Interviewer: The target is isochorismatase from Rhodobacterales: MTEPLNRAWLAAQIARMIEDDDEVGPDESLVLFGLDSIRVMEFASLLKTQGIAVTFEELIRQPTPNAWWSLIETRRPRAA

The starting nanobody, numbered sequentially like the target, is: EVQLVESGGGLVQPGRSLTLSCAASGFAFRDYLMGWYRQAPGKQRELVAAVEGSITFYADSVKGRFTISRDNAKNSIYLQMNSLRPEDTALYYCAANNIRLNVTYWGQGTQVTVSS

In silico complex, binder last:
């Protein structure tokens, strides 16, 4: 299964990991919105299945939408 | 002072079992995600299993073979490792994480060696 891996997709994933329904600013800490640590571990595992080698530890170092997007973009598989 | 003390490592034959223990002190244990990580020589440290509240996570490589458990009254976590394989050989670390406080604590590790 190939995920779209775009900004909208990322926003949908983030919504599953937080307790708050409020819109999250791109540089706001997801911790303030009730970020669920186990869901982040599941997210790291999902990214791995898409060829994006990002760890749980890297995601929680700067848990913001923009920082996570940067990790995804930097680690995205090259077009073959 | 925060302490995480692992025990229970050793040398075992493939197919056998071990139970690892981690005793914690110096922090509000109930409020932390507790986990086991492992690092084999020449490899990056990887998450093996974690528990937060009653919710657990397992790496795909250990699902069905390893079980993490937590005893809040004893400030301890355990890793039951069944059907051990040579590729499970590693230094196993206990870790405690509180994402809201942006804190992670690490133990010193206990060696598990699976070999004939």

Designer: Every structure and binding outcome here is a computed prediction, not a measurement.

Interviewer: Take binder isoleucine 99 to valine and asparagine 102 to tyrosine, both in CDR3. Ile99 rests against the target's Val31, Leu35 and Ile60, while Asn102 grazes Ile60. Is binding up, down or flat?

Designer: Down, as predicted against the starting baseline. No reliable pose emerges, so I can only suggest that the shorter valine covers less of that hydrophobic patch.

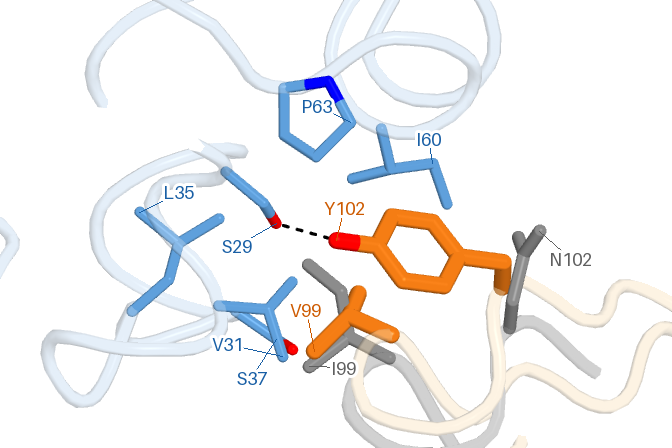
Isoleucine 99 to valine and asparagine 102 to tyrosine near target Val31, Leu35 and Ile60, with old side chains gray, new ones orange and target residues blue. Throughout, dashed lines are the polar contacts of just the one model drawn; the text goes by what most predictions agree on, which may be fewer bonds.

Interviewer: In CDR2, Ile55 contacts target Ile38, and Phe57 covers the target's helical Ile38, Met41 and Glu42. Should isoleucine 55 to tyrosine with phenylalanine 57 to threonine be avoided?

Designer: Yes, predicted binding drops. The binder's placement is uncertain, but threonine may leave bare the surface that the ring covers.

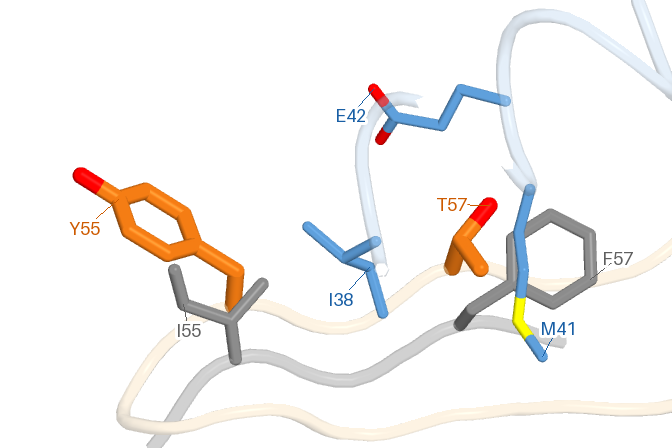
Isoleucine 55 to tyrosine and phenylalanine 57 to threonine beside target Ile38, Met41 and Glu42.

Interviewer: CDR2's Glu52 touches target Ile38, close to the similarly charged Asp36, and CDR3's Arg100 meets target Val31. True or false: glutamate 52 to tryptophan with arginine 100 to phenylalanine would outperform the baseline.

Designer: False, it is expected to underperform. There are no dependable contacts to explain why.

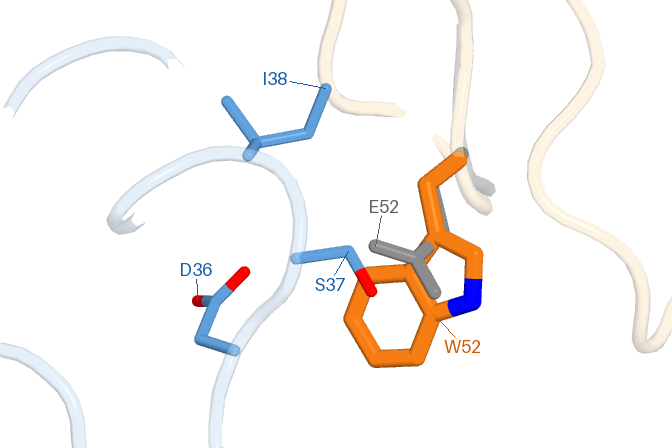
Glutamate 52 to tryptophan, overlaid on the baseline pose, near target Asp36 and Ile38.

Interviewer: Consider glutamate 52 to aspartate and phenylalanine 57 to valine, replacing two neighbors of target Ile38. What is the binding consequence?

Designer: Decline, by prediction. The pose is unresolved, though aspartate keeps the negative charge and valine probably covers less of the helix.

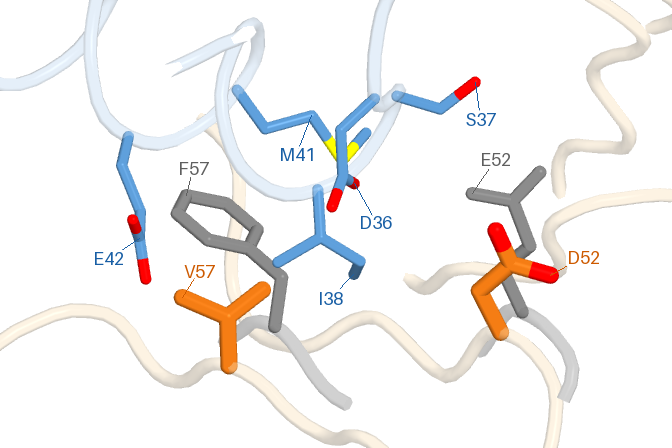
Glutamate 52 to aspartate and phenylalanine 57 to valine near target Asp36, Ile38 and Met41.

Interviewer: CDR2's Ala50 sits against target Met41, and Ile99 against the patch around target Leu35. Would alanine 50 to isoleucine with isoleucine 99 to methionine hurt binding?

Designer: Yes, it's predicted to hurt. Without a trustworthy pose, crowding at Met41 is only a guess.

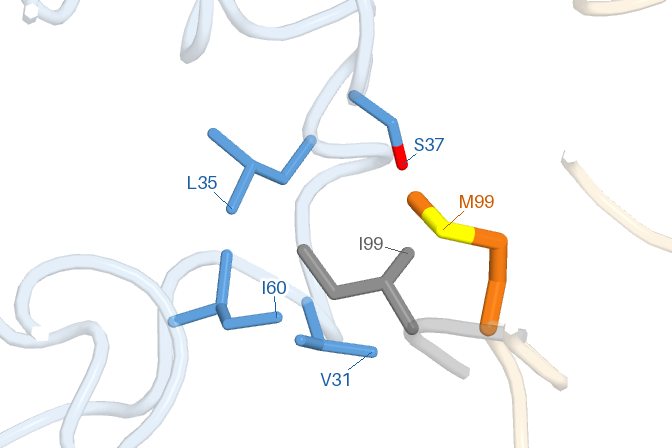
Isoleucine 99 to methionine, overlaid on the baseline pose, near target Val31, Leu35 and Ile60.

Interviewer: Binder Arg100 leans on target Val31, and Asn102 skims target Ile60. Up, down or flat after arginine 100 to alanine and asparagine 102 to methionine?

Designer: Down in the prediction, with no settled pose. Alanine may lose the packing that arginine's long chain supplies.

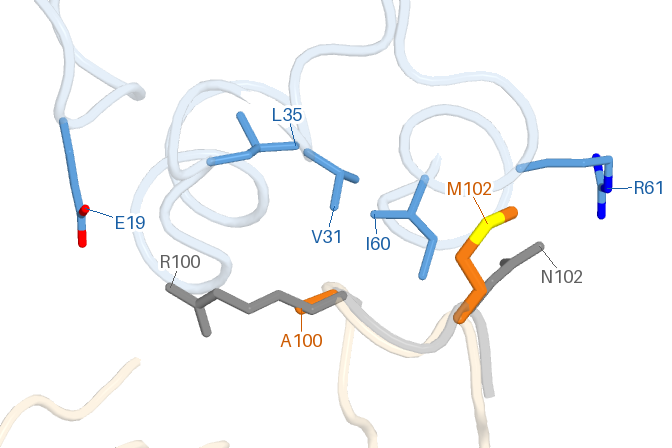
Arginine 100 to alanine and asparagine 102 to methionine near target Val31 and Ile60.

Interviewer: CDR1's Leu33 contacts target Ser37, Ile38 and Met41, sharing Met41 with binder Ala50. Should leucine 33 to tyrosine with alanine 50 to valine be avoided?

Designer: Yes, modelled binding falls. The new contacts are unclear, but both side chains grow where room may be limited.

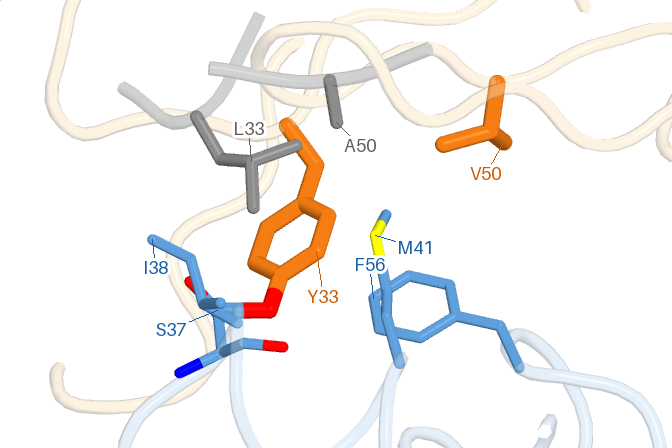
Leucine 33 to tyrosine and alanine 50 to valine beside target Ser37, Ile38 and Met41.

Interviewer: Binder Phe57 lies along the target helix at Met41, while Asn102 just reaches target Ile60. True or false: phenylalanine 57 to tyrosine with asparagine 102 to glutamate would beat the baseline.

Designer: False, it's predicted to fall short. With no credible pose, I can't tell whether the added hydroxyl or the new charge is responsible.

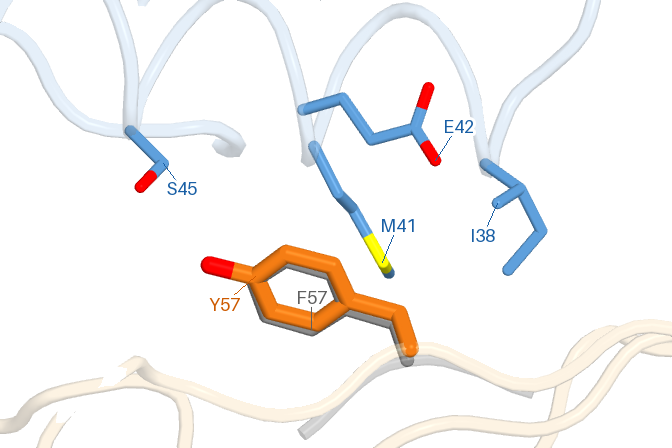
Phenylalanine 57 to tyrosine beside target Ile38, Met41, Glu42 and Ser45.

Interviewer: CDR2's Thr56 brushes target Ile38, and CDR3's Asn97 lightly touches target Ser37, Phe56 and Ile60. What verdict describes threonine 56 to asparagine with asparagine 97 to serine?

Designer: Decline is the computed result. The geometry is uncertain, but a small polar serine probably offers little to Phe56 and Ile60.

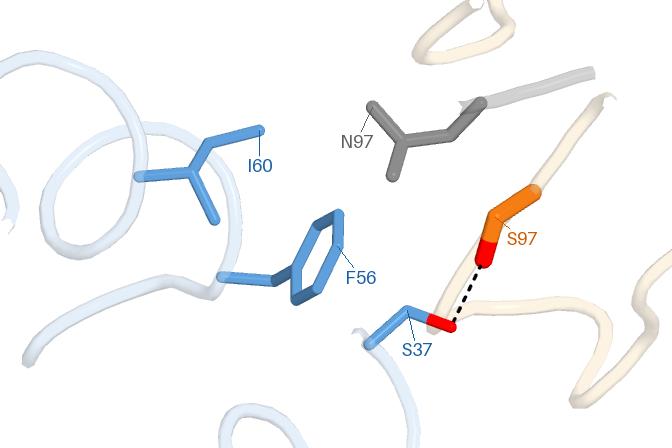
Asparagine 97 to serine near target Ser37, Phe56 and Ile60.

Interviewer: Binder Glu52 and Phe57 both lean on target Ile38. Would glutamate 52 to leucine with phenylalanine 57 to arginine hurt how the binder sticks?

Designer: Yes, weaker binding is expected, and no clear arrangement appears. Arginine may be a poor substitute for a nonpolar ring there.

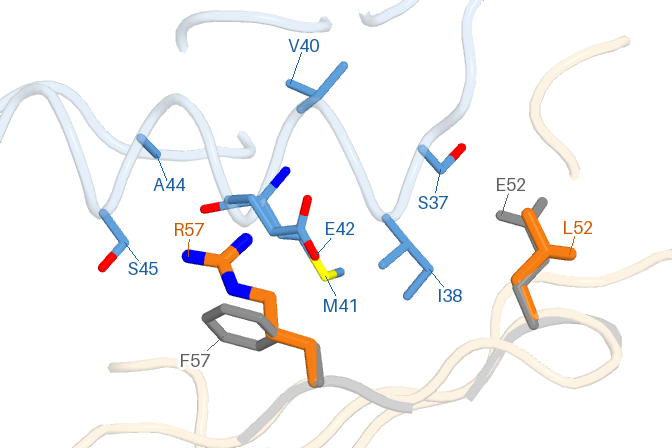
Glutamate 52 to leucine and phenylalanine 57 to arginine, overlaid on the baseline pose, near target Ile38, Met41 and Glu42.

Interviewer: Take phenylalanine 57 to aspartate and isoleucine 99 to tyrosine. The old residues cover the target patches around Met41 and Leu35, respectively. Up, down or flat?

Designer: Predicted binding goes down. The pose is doubtful, but aspartate could both lose packing and repel target Glu42.

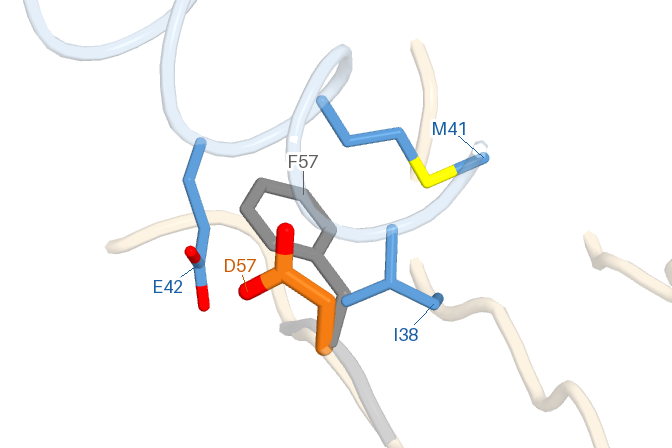
Phenylalanine 57 to aspartate, overlaid on the baseline pose, near target Ile38, Met41 and Glu42.

Interviewer: Binder Leu33 and Ile55 both contact target Ile38. Should leucine 33 to phenylalanine with isoleucine 55 to tryptophan be avoided?

Designer: Yes, computed binding drops, so the starting design remains the baseline. Bulky rings may fit poorly around Ile38, though there is no firm pose to confirm it.

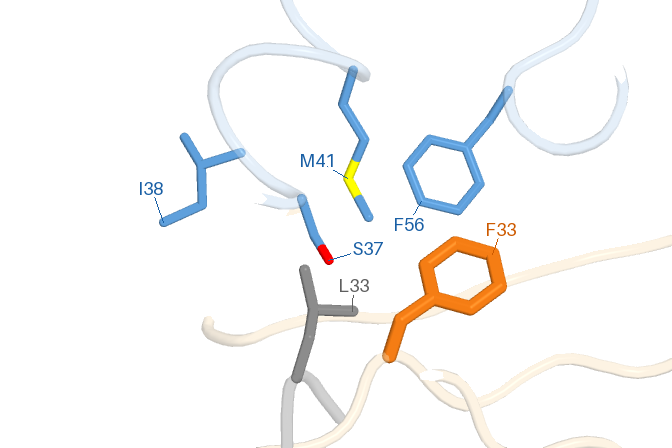
Leucine 33 to phenylalanine near target Ser37, Ile38 and Met41.

Interviewer: Binder Thr56 only grazes target Ile38, as Asn97 does target Ser37, Phe56 and Ile60. True or false: threonine 56 to serine with asparagine 97 to leucine would outperform the baseline.

Designer: True, by a large predicted margin, and both edits enter the baseline. Leu97 nestles against target Phe56 and Ile60, while Ser56 still only brushes Ile38. Matching a hydrophobic side chain to a hydrophobic patch is a plausible reason, although neither edit is tested alone.

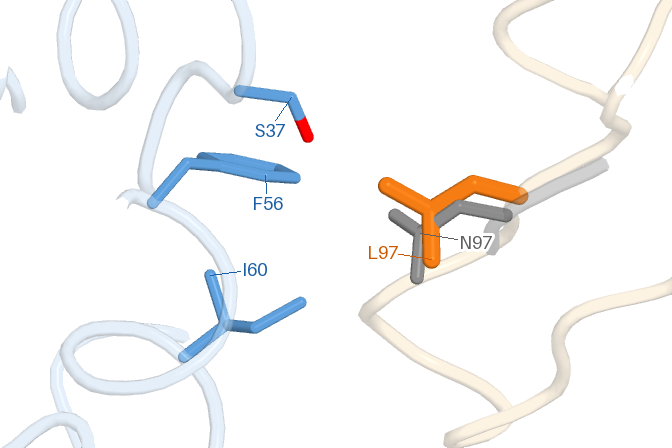
Asparagine 97 to leucine near target Ser37, Phe56 and Ile60.

Interviewer: In this baseline, Glu52 touches target Ile38 near Asp36, and Arg100 meets target Val31. What follows from glutamate 52 to arginine with arginine 100 to lysine?

Designer: Decline, and the predicted drop is large. Reversing the charge near Asp36 looks attractive on paper, but no reliable pose results, and the loss is unexplained.

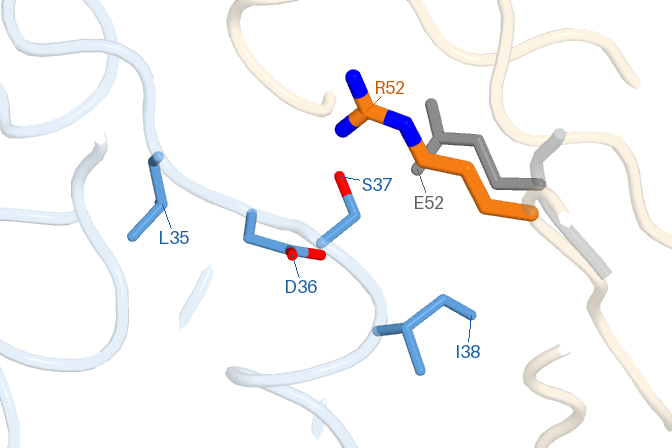
Glutamate 52 to arginine near target Asp36 and Ile38.

Interviewer: Binder Leu97 contacts target Phe56 and Ile60, and Ile99 now contacts target Leu35 and Ile60. Would leucine 97 to aspartate with isoleucine 99 to leucine hurt?

Designer: Yes, it's predicted to hurt badly. The binder can't be placed with confidence, but putting a charge against that nonpolar surface is probably costly.

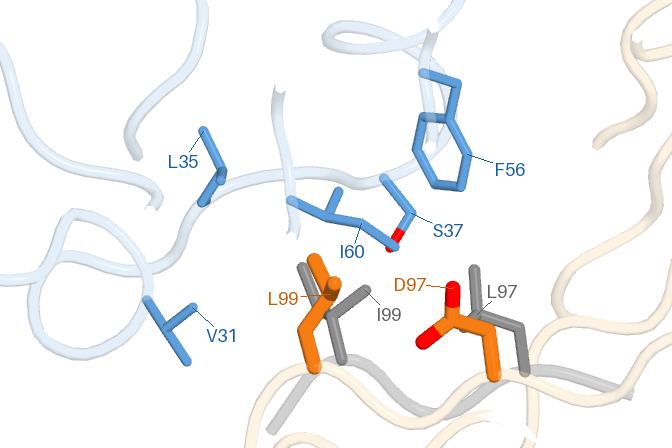
Leucine 97 to aspartate and isoleucine 99 to leucine near target Leu35, Phe56 and Ile60.

Interviewer: Binder Ser56 skims target Ile38, and Phe57 spans target Ile38, Met41, Glu42 and Ser45. Up, down or flat after serine 56 to alanine and phenylalanine 57 to arginine?

Designer: Far down in the prediction, and the binder sits differently. Ala56 has no lasting contact, while Arg57 hydrogen-bonds to the backbone of target Asp27 and rests against Glu28. This suggests the ring helps hold the baseline's orientation.

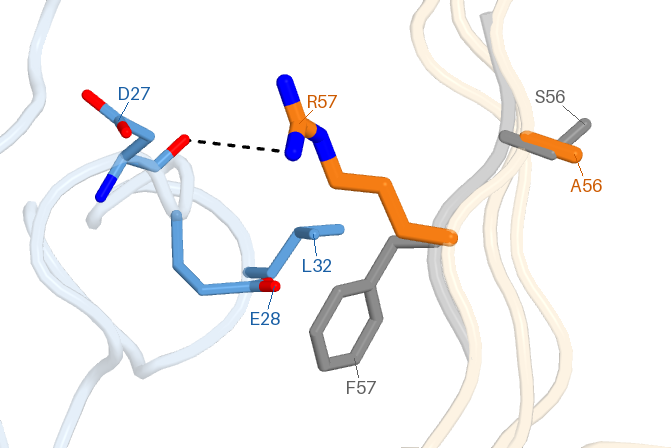
Serine 56 to alanine and phenylalanine 57 to arginine, with the old binder overlaid on the new pose, near target Asp27, Glu28 and Leu32.

Interviewer: CDR1's Arg30 makes no consistent target contact, and Ile55 leans on target Ile38. Should arginine 30 to serine with isoleucine 55 to arginine be avoided?

Designer: No, it boosts predicted binding, and both edits join the baseline. Arg55 keeps the Ile38 contact and forms a salt bridge with the target's loop residue Asp36, despite positive target Arg39 nearby. Ser30 stays unengaged. Arginine may suit this spot because its stem packs while its tip pairs with the acid, though the edits' effects aren't separated.

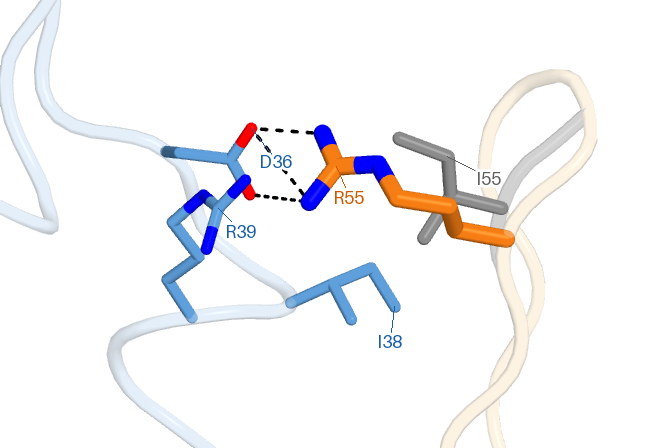
Isoleucine 55 to arginine near target Asp36, Ile38 and Arg39.

Interviewer: Binder Glu52 still touches target Ile38 near Asp36, and Phe57 spans the target helix from Ile38 to Ser45. True or false: glutamate 52 to threonine with phenylalanine 57 to tryptophan would beat the baseline.

Designer: False, it is expected to underperform. Thr52 keeps target Ile38 and sheds the charge conflict, while Trp57 keeps target Ile38, Met41 and Glu42 but loses Ser45. The larger ring may fit less well, though these contacts don't fully explain the drop.

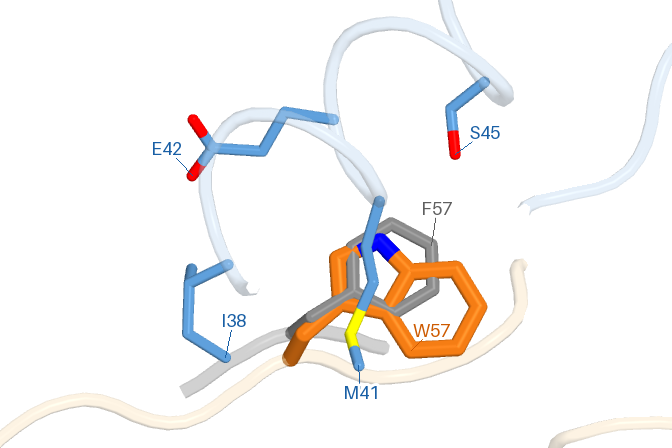
Phenylalanine 57 to tryptophan beside target Ile38, Met41, Glu42 and Ser45.

Interviewer: Which design comes out best overall?

Designer: The one carrying Ser30, Arg55, Ser56 and Leu97. It is predicted to bind far better than the start, with moderate confidence in its interface. Its sequence is: EVQLVESGGGLVQPGRSLTLSCAASGFAFSDYLMGWYRQAPGKQRELVAAVEGSRSFYADSVKGRFTISRDNAKNSIYLQMNSLRPEDTALYYCAALNIRLNVTYWGQGTQVTVSS

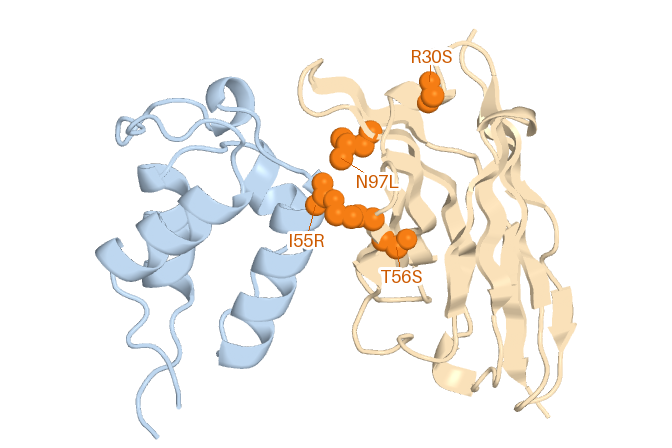
The whole final complex, with the target pale blue, the binder pale orange and side chains that differ from the start as orange spheres.

Interviewer: What does this target want from a binder?

Designer: The predictions favor well-fitted hydrophobic side chains on two surfaces. Around the target's helical Ile38 and Met41, that means binder Leu33, framework Leu47, a small Ala50 and the ring of Phe57. Across target Leu35, Phe56 and Ile60, it means aliphatic Leu97 and Ile99, with binder Arg100 against target Val31. Polar contacts complete the interface: framework Tyr37 hydrogen-bonds to target Glu57, and binder Arg55 pairs with target Asp36.

On the binder, the predictions disfavor extra bulk at 33 or 50, aromatics at 55, serine or aspartate at 97, and the replacements tried for Phe57, Ile99, Arg100 and Asn102. Even Glu52, despite its like-charged neighbor, is never replaced in an improved variant. Because every variant pairs two edits, these preferences for single positions remain inferences.